# Mutating a nanobody against a Methanotrichaceae plasmid stabilization protein

The surface this nanobody covered on its target, a plasmid stabilization protein from Methanotrichaceae, was mostly helical, with a stretch of strand and a little loop alongside. It mixed aliphatic side chains with acidic and basic ones. The structures and effects on binding described here came from computation, so they are presumably fair guesses, but none was measured.

Target sequence: MGTRFEILINKSPQKTLNKLKDKDEKVAKIISDHIIKLEDDPYTPRSGTDIDHIKGSKPPGYRLRIGAQIRVEYNINSFNQTVTITRIHLTKRRKSDYKK

Starting nanobody: QVQLQESGGGLVQPGGSLRLSCAASGRIVSVNADSWFRQAPGKEREFVAVAYEVLGLSFYADSVQGRFTVSRDDAKNTVYLQMNSLKPEDTAVYYCAIYARSGGRPLRDYWGQGTQVTVSA

Co-folded model of the target and the binder:
């Protein structure tokens, strides 16, 4: 048993990634690179990112913040060691969440 | 134990095409990413292409966008790089890399030994 996680992605964030690839391929690749890295450690943020809990979510969820605008939400199932990507979005107006 | 064997390199004229193959031997349970890198003499190894299988998306370096295509044949455990409209600056040793799970082992990178591509008039 290792520390690796298998990545799964739901239909909605998959559609978001597909649209991003068409409109801004560099952003889509950045998101893809960071999603793949969750296989090694979905808990600890890497340089230039942050990870926090999504309060009130059921099941409990995590948010990977990539720079100021990119957000990747996911759940972790530690029993079968999977990370499921549940939402990908770009935000412009959530700076109050970040400053506190 | 997974081993990668590249083939299909060689000498080609500018504007020509080549298809590189990267055959994997051994038991692969799942593939997360198929990648190609290249290294020209006196330069550092650079990214060429990646296919993220779990995401169903592929990405390319700016210098090869629109000319190169990465693909996979799962039945043969083989990764391909179709190279069209080749230019002298594409001259390099090309390496494939597969991020995959084999047997009961964790996901890891597997690398080929490289194949030479030379684009010359």
């Amino acid at each position: 048993m290792g520390t690796r996680f298998e990545i799964l992605i739901n239909k909605s964030p998959q559609k978001t990634l597909n649209k991003l690839k068409d409109k801004d391929e560099k952003v889509a690749k950045i998101i893809s690179d960071h999603i793949i890295k969750l296989e090694d450690d979905p808990y600890t943020p890497r340089s230039g990112t942050d990870i926090d809990h999504i309060k009130g979510s059921k099941p409990p969820g995590y948010r990977l913040r990539i720079g100021a605008q990119i957000r990747v939400e996911y759940n972790i199932n530690s029993f079968n060691q999977t990370v499921t990507i549940t939402r990908i979005h770009l935000t412009k107006r959530r700076k109050s969440d970040y400053k506190k | 134990q997974v081993q990668l064997q590249e083939s299909g390199g060689g000498l080609v004229q500018p504007g020509g095409s080549l298809r590189l193959s990267c055959a994997a031997s051994g038991r692969i349970v799942s593939v997360n990413a198929d990648s190609w890198f290249r290294q020209a003499p006196g330069k550092e190894r650079e990214f060429v292409a990646v296919a993220y299988e779990v995401l169903g998306l592929s990405f390319y370096a700016d210098s090869v966008q629109g000319r190169f295509t990465v693909s996979r044949d799962d039945a043969k455990n083989t990764v391909y790089l179709q190279m069209n409209s080749l230019k002298p600056e594409d001259t390099a040793v090309y390496y494939c890399a597969i991020y995959a799970r084999s047997g009961g082992r964790p996901l890891r990178d597997y690398w080929g030994q490289g194949t030479q591509v030379t684009v010359s008039a």

Numbering runs sequentially along each chain, without an antibody scheme. At the start, the binder's CDR2 lay across target residues including I7, I9, L17, K21, S32 and I36, while CDR1 reached E39 and CDR3 met R4, I36, E39 and D40. Each step was made on, and compared with, the best sequence so far, called the working design.

## Step 1: Y99F+L107M

Our calculations indicated that Y99F+L107M strongly disfavored complex formation. In CDR3, Y99 had rested on target I36 and hydrogen-bonded to E39 and D40, while L107 only grazed the target. The variant could not be placed reliably and was dropped. Losing the tyrosine hydroxyl was a plausible cause, though neither mutation was tested alone.

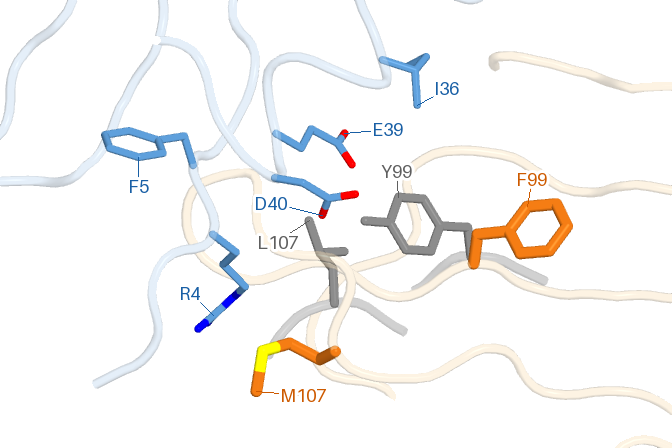
Y99F+L107M overlaid on the earlier pose, with old side chains gray, new ones orange, and target R4, F5, I36, E39 and D40 blue. In every panel, a dashed line is a polar contact in that particular model; the text follows the consensus of the predictions, so the two can differ.

## Step 2: I28L+V54I

Binding-wise, the I28L+V54I variant was predicted to be improved, and it became the working design. In CDR2, V54 had touched target I7, and the larger isoleucine reached both I7 and I36. Binder position 28, in CDR1, made no lasting contact either way. Better hydrophobic filling may explain the gain, but the mutations came together and nearby hydrogen bonds also rearranged.

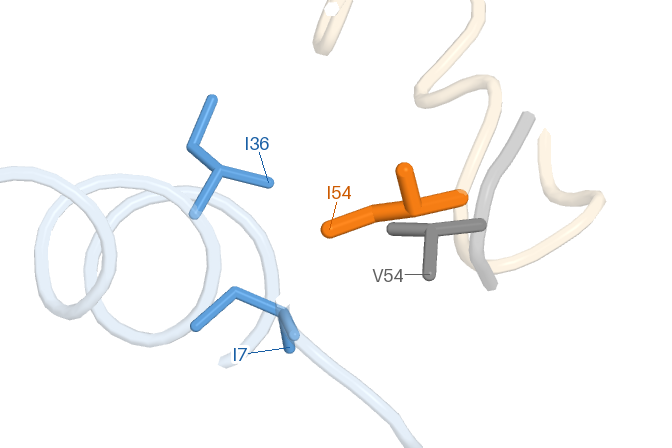
V54I beside target I7 and I36.

## Step 3: Y52W+R101M

The sequence containing Y52W+R101M was predicted to bind much more loosely and was discarded. Binder Y52 had lain against target K29, S32, D33 and I36, and R101 in CDR3 had formed a salt bridge with target E39. No dependable pose emerged, so crowding by the indole and loss of the charge pair remained only possibilities.

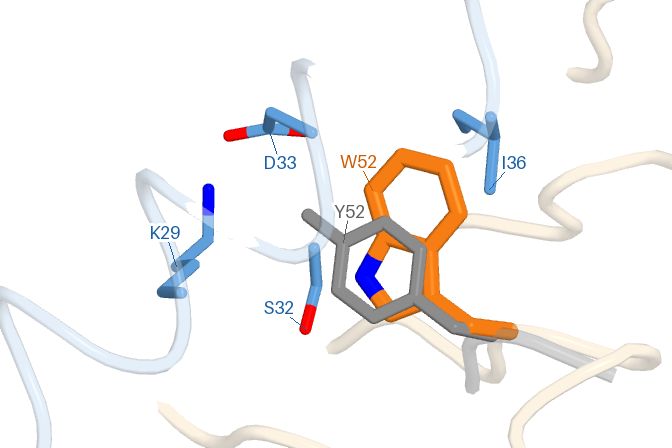
Y52W overlaid on the earlier pose, with target K29, S32, D33 and I36.

## Step 4: L55R+L107F

By our calculations, L55R+L107F heavily disfavored the complex, and the working design stayed as it was. Binder L55 had nestled against target I9, S32 and I35, and binder L107 now lay against E39 and D40. The variant had no trustworthy placement. A charge between two isoleucines would probably be costly, although the phenylalanine may have contributed.

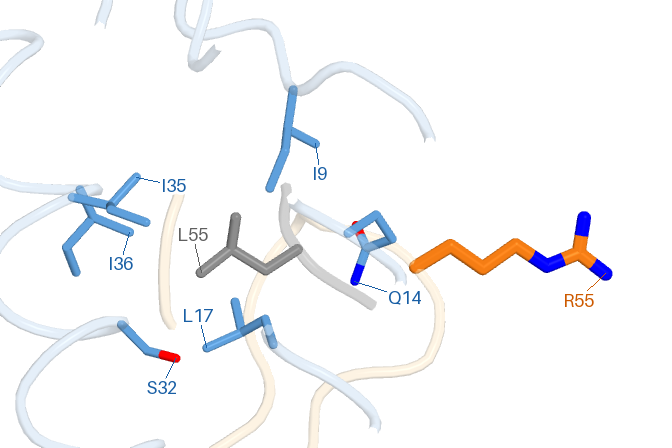
L55R overlaid on the earlier pose, with target I9, Q14, L17, S32, I35 and I36.

## Step 5: N32R+L55F+Y99R

Predicted binding improved with N32R+L55F+Y99R, and all three were carried forward. In CDR1, N32 had hydrogen-bonded to target E39 and the I36 backbone; arginine instead formed salt bridges with E6 and E39 and bonded to the I7 backbone. Binder F55 kept the leucine's contacts and added target L17. Binder R99 stayed on target I36, bonded to its backbone, and paired with E39 and D40. Both the charge matching and the fuller packing looked helpful, but this step could not divide the credit.

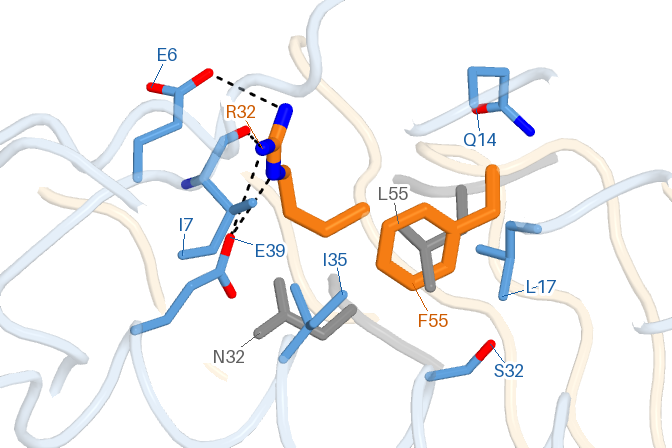
L55F and N32R with target E6, I7, Q14, L17, S32, I35 and E39.

## Step 6: R32K+L57P+F59S

With R32K+L57P+F59S, the modelled nanobody bound far more loosely, and it was set aside without a credible pose. In CDR2, L57 had covered target L17 and K21, and F59 had spanned K21, E25, A28, K29 and S32. Serine removed that broad ring, proline may have distorted the backbone, and lysine may not have reproduced the arginine's bonds to target E6, I7 and E39.

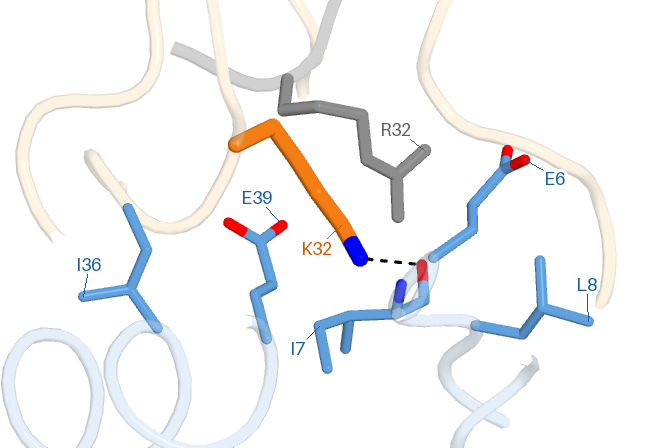
R32K with target E6, I7, L8, I36 and E39.

## Step 7: L57D

The calculations showed L57D strongly disfavoring complex formation, so leucine was retained. Its contacts with target L17 and K21 gave way to no reliable pose at all. An acid might look attractive beside a lysine, but the leucine was probably using the hydrocarbon part of K21 together with L17, a surface poorly suited to a short carboxylate.

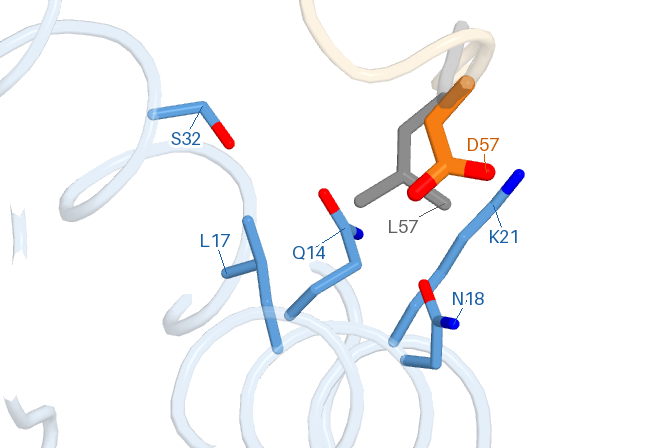
L57D with target Q14, L17, N18, K21 and S32.

## Step 8: S30Y

In predicted binding, the S30Y variant was essentially unchanged, and it was not kept. Serine at this CDR1 position had only brushed target E6, whereas tyrosine lay against it. The extra contact, apparently peripheral, brought no clear benefit.

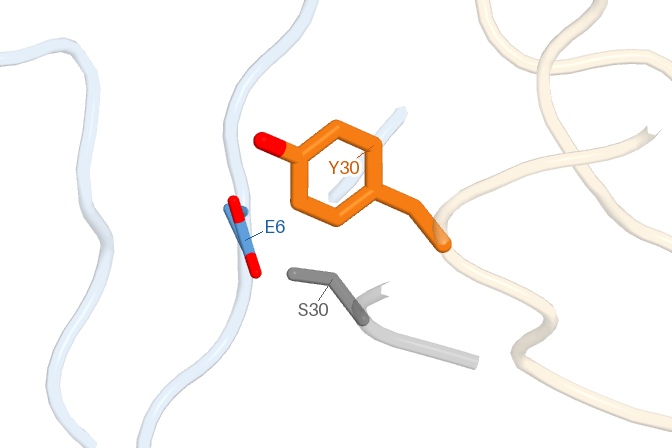
S30Y beside target E6.

## Step 9: R105E

The sequence containing R105E was predicted to bind more tightly and became the working design. Neither residue at this CDR3 position held a steady contact with the target, so the contacts did not explain the gain. Longer-range electrostatics or a change in the loop's preferred shape might have been responsible.

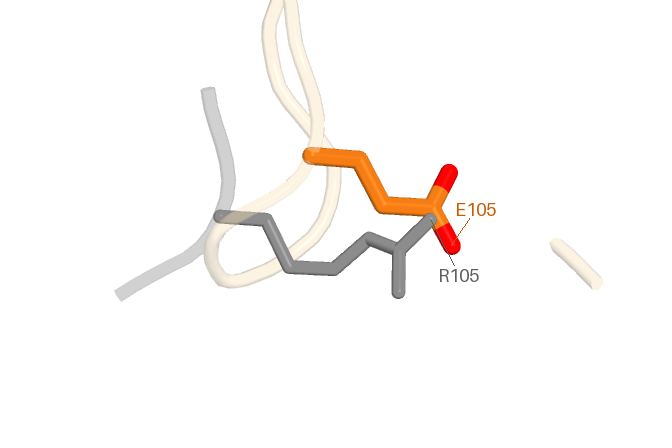
R105E, with no target residue close enough to be drawn.

## Step 10: Y52R+F55D+R99Q

Our calculations indicated that Y52R+F55D+R99Q greatly disfavored the complex, and it was dropped. Binder R52 made a salt bridge with target D33 but sat near the like-charged K29. Binder D55 hydrogen-bonded to target S32 while giving up the ring's packing on I9, L17 and I35, and binder Q99 kept none of the arginine's contacts. The new polar bonds apparently could not repay those losses.

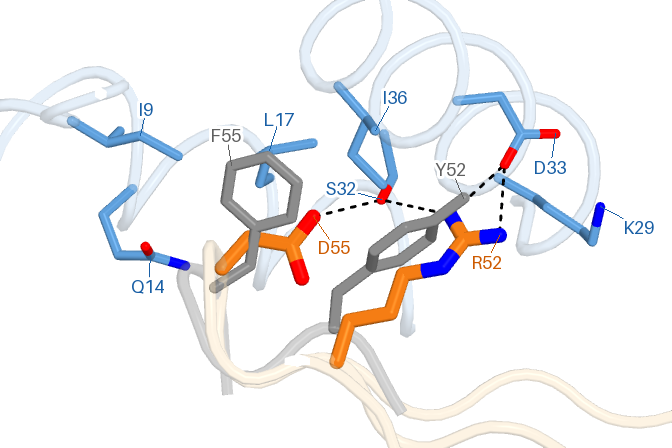
F55D and Y52R with target I9, Q14, L17, K29, S32, D33 and I36.

## Step 11: R32L

Binding-wise, the R32L variant was computed to be badly impaired, so arginine stayed. Leucine touched target I36 but lost the E39 salt bridge and the hydrogen bond to the I7 backbone. Binder I54 and R99 also lost their hold on target I36. As a lone mutation, this was good evidence that the arginine mattered, probably through its charge and hydrogen bonding.

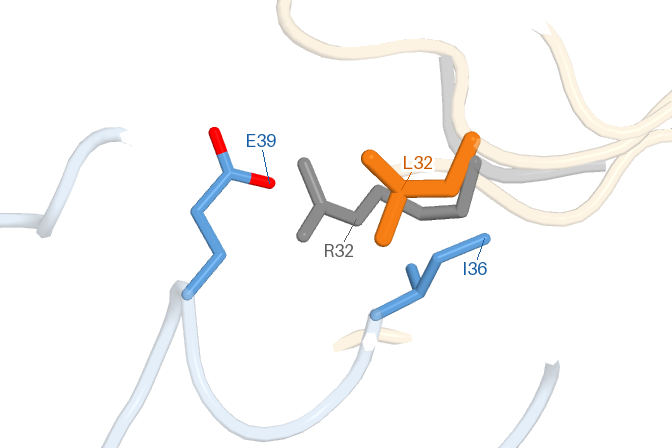
R32L with target I36 and E39, the old binder overlaid on the new pose.

## Step 12: I54V+R99Y+L107F

The sequence carrying I54V+R99Y+L107F was expected to bind much more loosely and was not adopted. Binder V54 barely reached target I7 and I36. Binder Y99 kept contact with target I36 but replaced the salt bridges to E39 and D40 with a hydrogen bond to D40. Binder F107 met target R4 and E39 just as leucine had, which pointed toward the two reversions without proving either responsible.

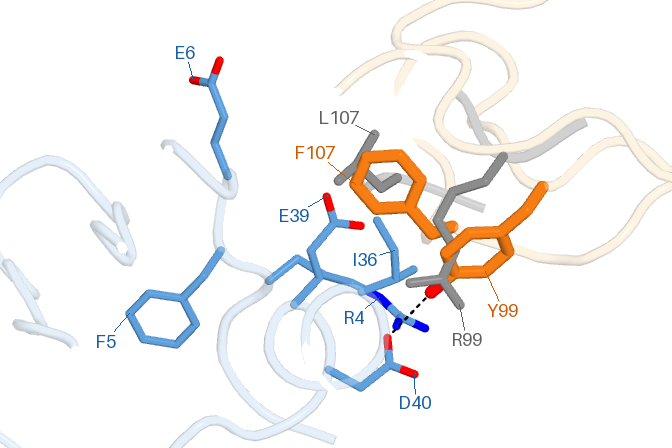
R99Y and L107F with target R4, F5, E6, I36, E39 and D40.

## Step 13: R108M

According to the calculations, R108M was about neutral toward complex formation, and the working design kept its arginine. Both side chains at this CDR3 position merely skimmed target R4, so there was presumably little repulsion to relieve.

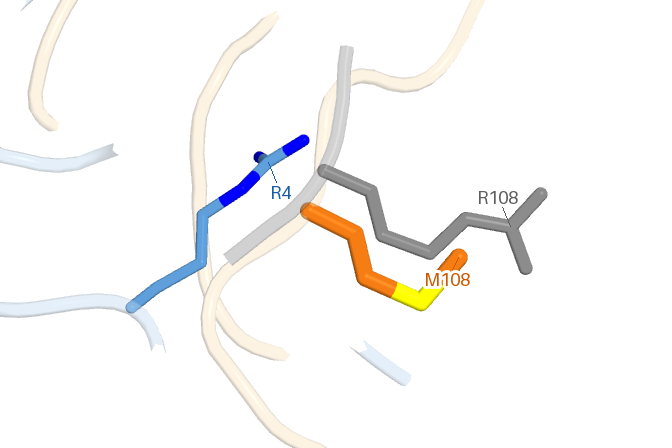
R108M near target R4.

## Step 14: L57Y+R99L

Modelled binding was severely impaired in the L57Y+R99L variant, which was discarded. Binder Y57 still covered target L17 and K21 and added a hydrogen bond to S32. Binder L99 stayed on target I36 but lost the bonds to its backbone and to E39 and D40. The pose shifted, and binder F55 lost its backbone hydrogen bond to target Q14. The missing charge, the bulkier ring or both could have been to blame.

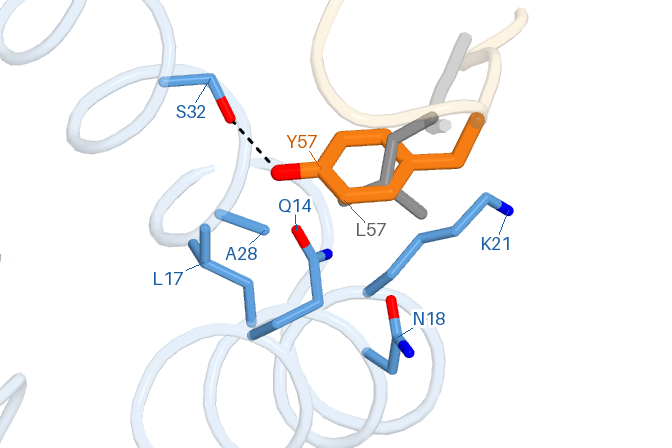
L57Y with target Q14, L17, N18, K21, A28 and S32.

## Step 15: Y52N

The sequence containing Y52N bound far more loosely in the prediction, so tyrosine remained. It had lain over target S32, D33 and I36 and hydrogen-bonded to D33, whereas asparagine hardly reached the helix. Polarity alone seemed insufficient without the ring's length and flat face.

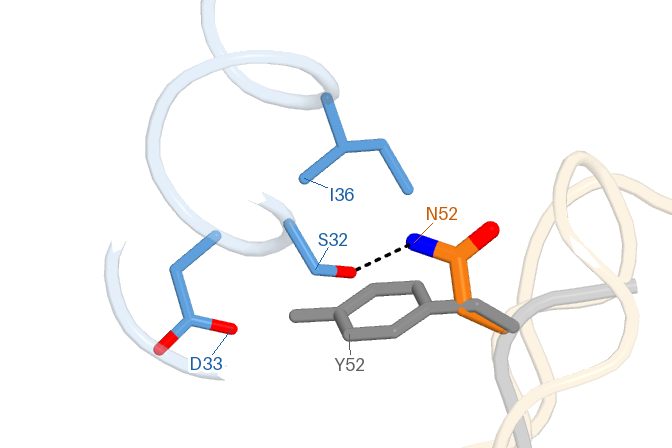
Y52N with target S32, D33 and I36.

## Step 16: F55S

Our calculations indicated that F55S disfavored complex formation, and it was not kept. The backbone hydrogen bond to target Q14 survived, but the packing against I9, L17, S32 and I35 disappeared. That suggested hydrophobic bulk here contributed something the backbone bond could not supply.

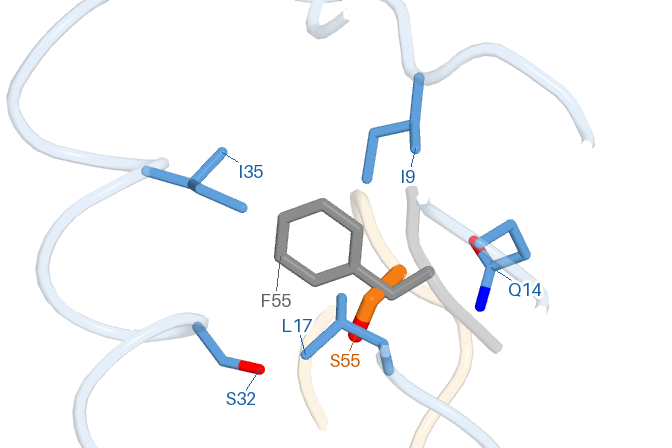
F55S with target I9, Q14, L17, S32 and I35.

## Step 17: R32F+R99Y

As for binding, the R32F+R99Y variant was predicted to be greatly impaired, and it was dropped. Binder F32 leaned on target E6 and I7, while binder Y99 touched target I36 and hydrogen-bonded to R4 and E39. The arginines' salt bridges and bonds to the target backbone were gone, and neutral aromatics appeared to be poor substitutes on this acidic patch.

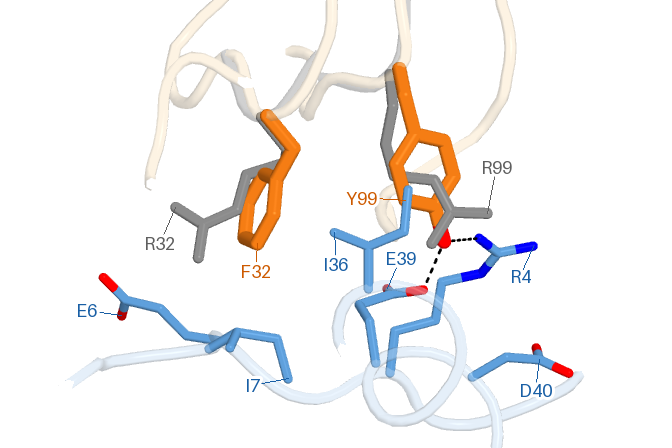
R99Y and R32F with target R4, E6, I7, I36, E39 and D40.

## The resulting design and what the target wants

The best design was the one from step 9, carrying I28L+N32R+V54I+L55F+Y99R+R105E. It was predicted to bind far better than the starting nanobody, with a confidently modelled interface.

Final sequence: QVQLQESGGGLVQPGGSLRLSCAASGRLVSVRADSWFRQAPGKEREFVAVAYEIFGLSFYADSVQGRFTVSRDDAKNTVYLQMNSLKPEDTAVYYCAIRARSGGEPLRDYWGQGTQVTVSA

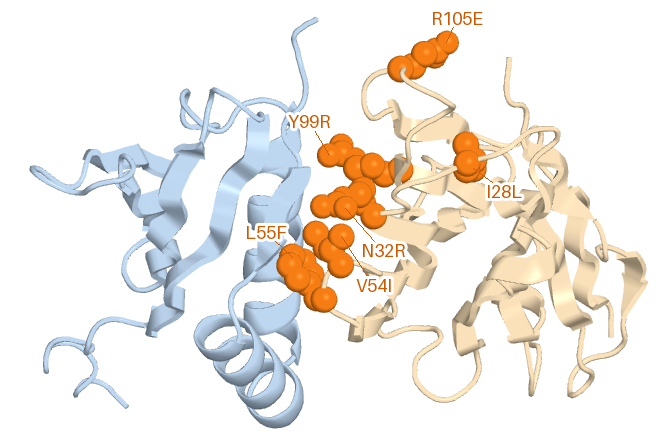
The whole final complex, with the target pale blue, the binder pale orange, and side chains that differ from the start as orange spheres.

The predictions favored a largely hydrophobic CDR2: isoleucine at binder position 54 against target I7 and I36, phenylalanine at 55 among target I9, L17 and I35, and leucine at 57 over target L17 and K21. Binder Y52 supplied both a ring and a hydrogen bond to target D33. Single mutations supported the choices at 52, 55 and 57. Binder F59 covered a broad stretch of helix but, like I54, was never tested alone.

Next to that patch, the predictions favored arginines at binder positions 32 and 99, which between them paired with target E39 and D40 and bonded to the target backbone. The evidence was direct for 32, whereas 99 always changed in combination. Glutamate was also preferred to arginine at binder position 105, for no reason visible in the contacts, while the mutations at 30 and 108 made little difference.

The changes to avoid, going by these predictions, were small polar or charged side chains at binder positions 52, 55 and 57, and neutral replacements for R32 and R99, even when they offered a new contact in exchange.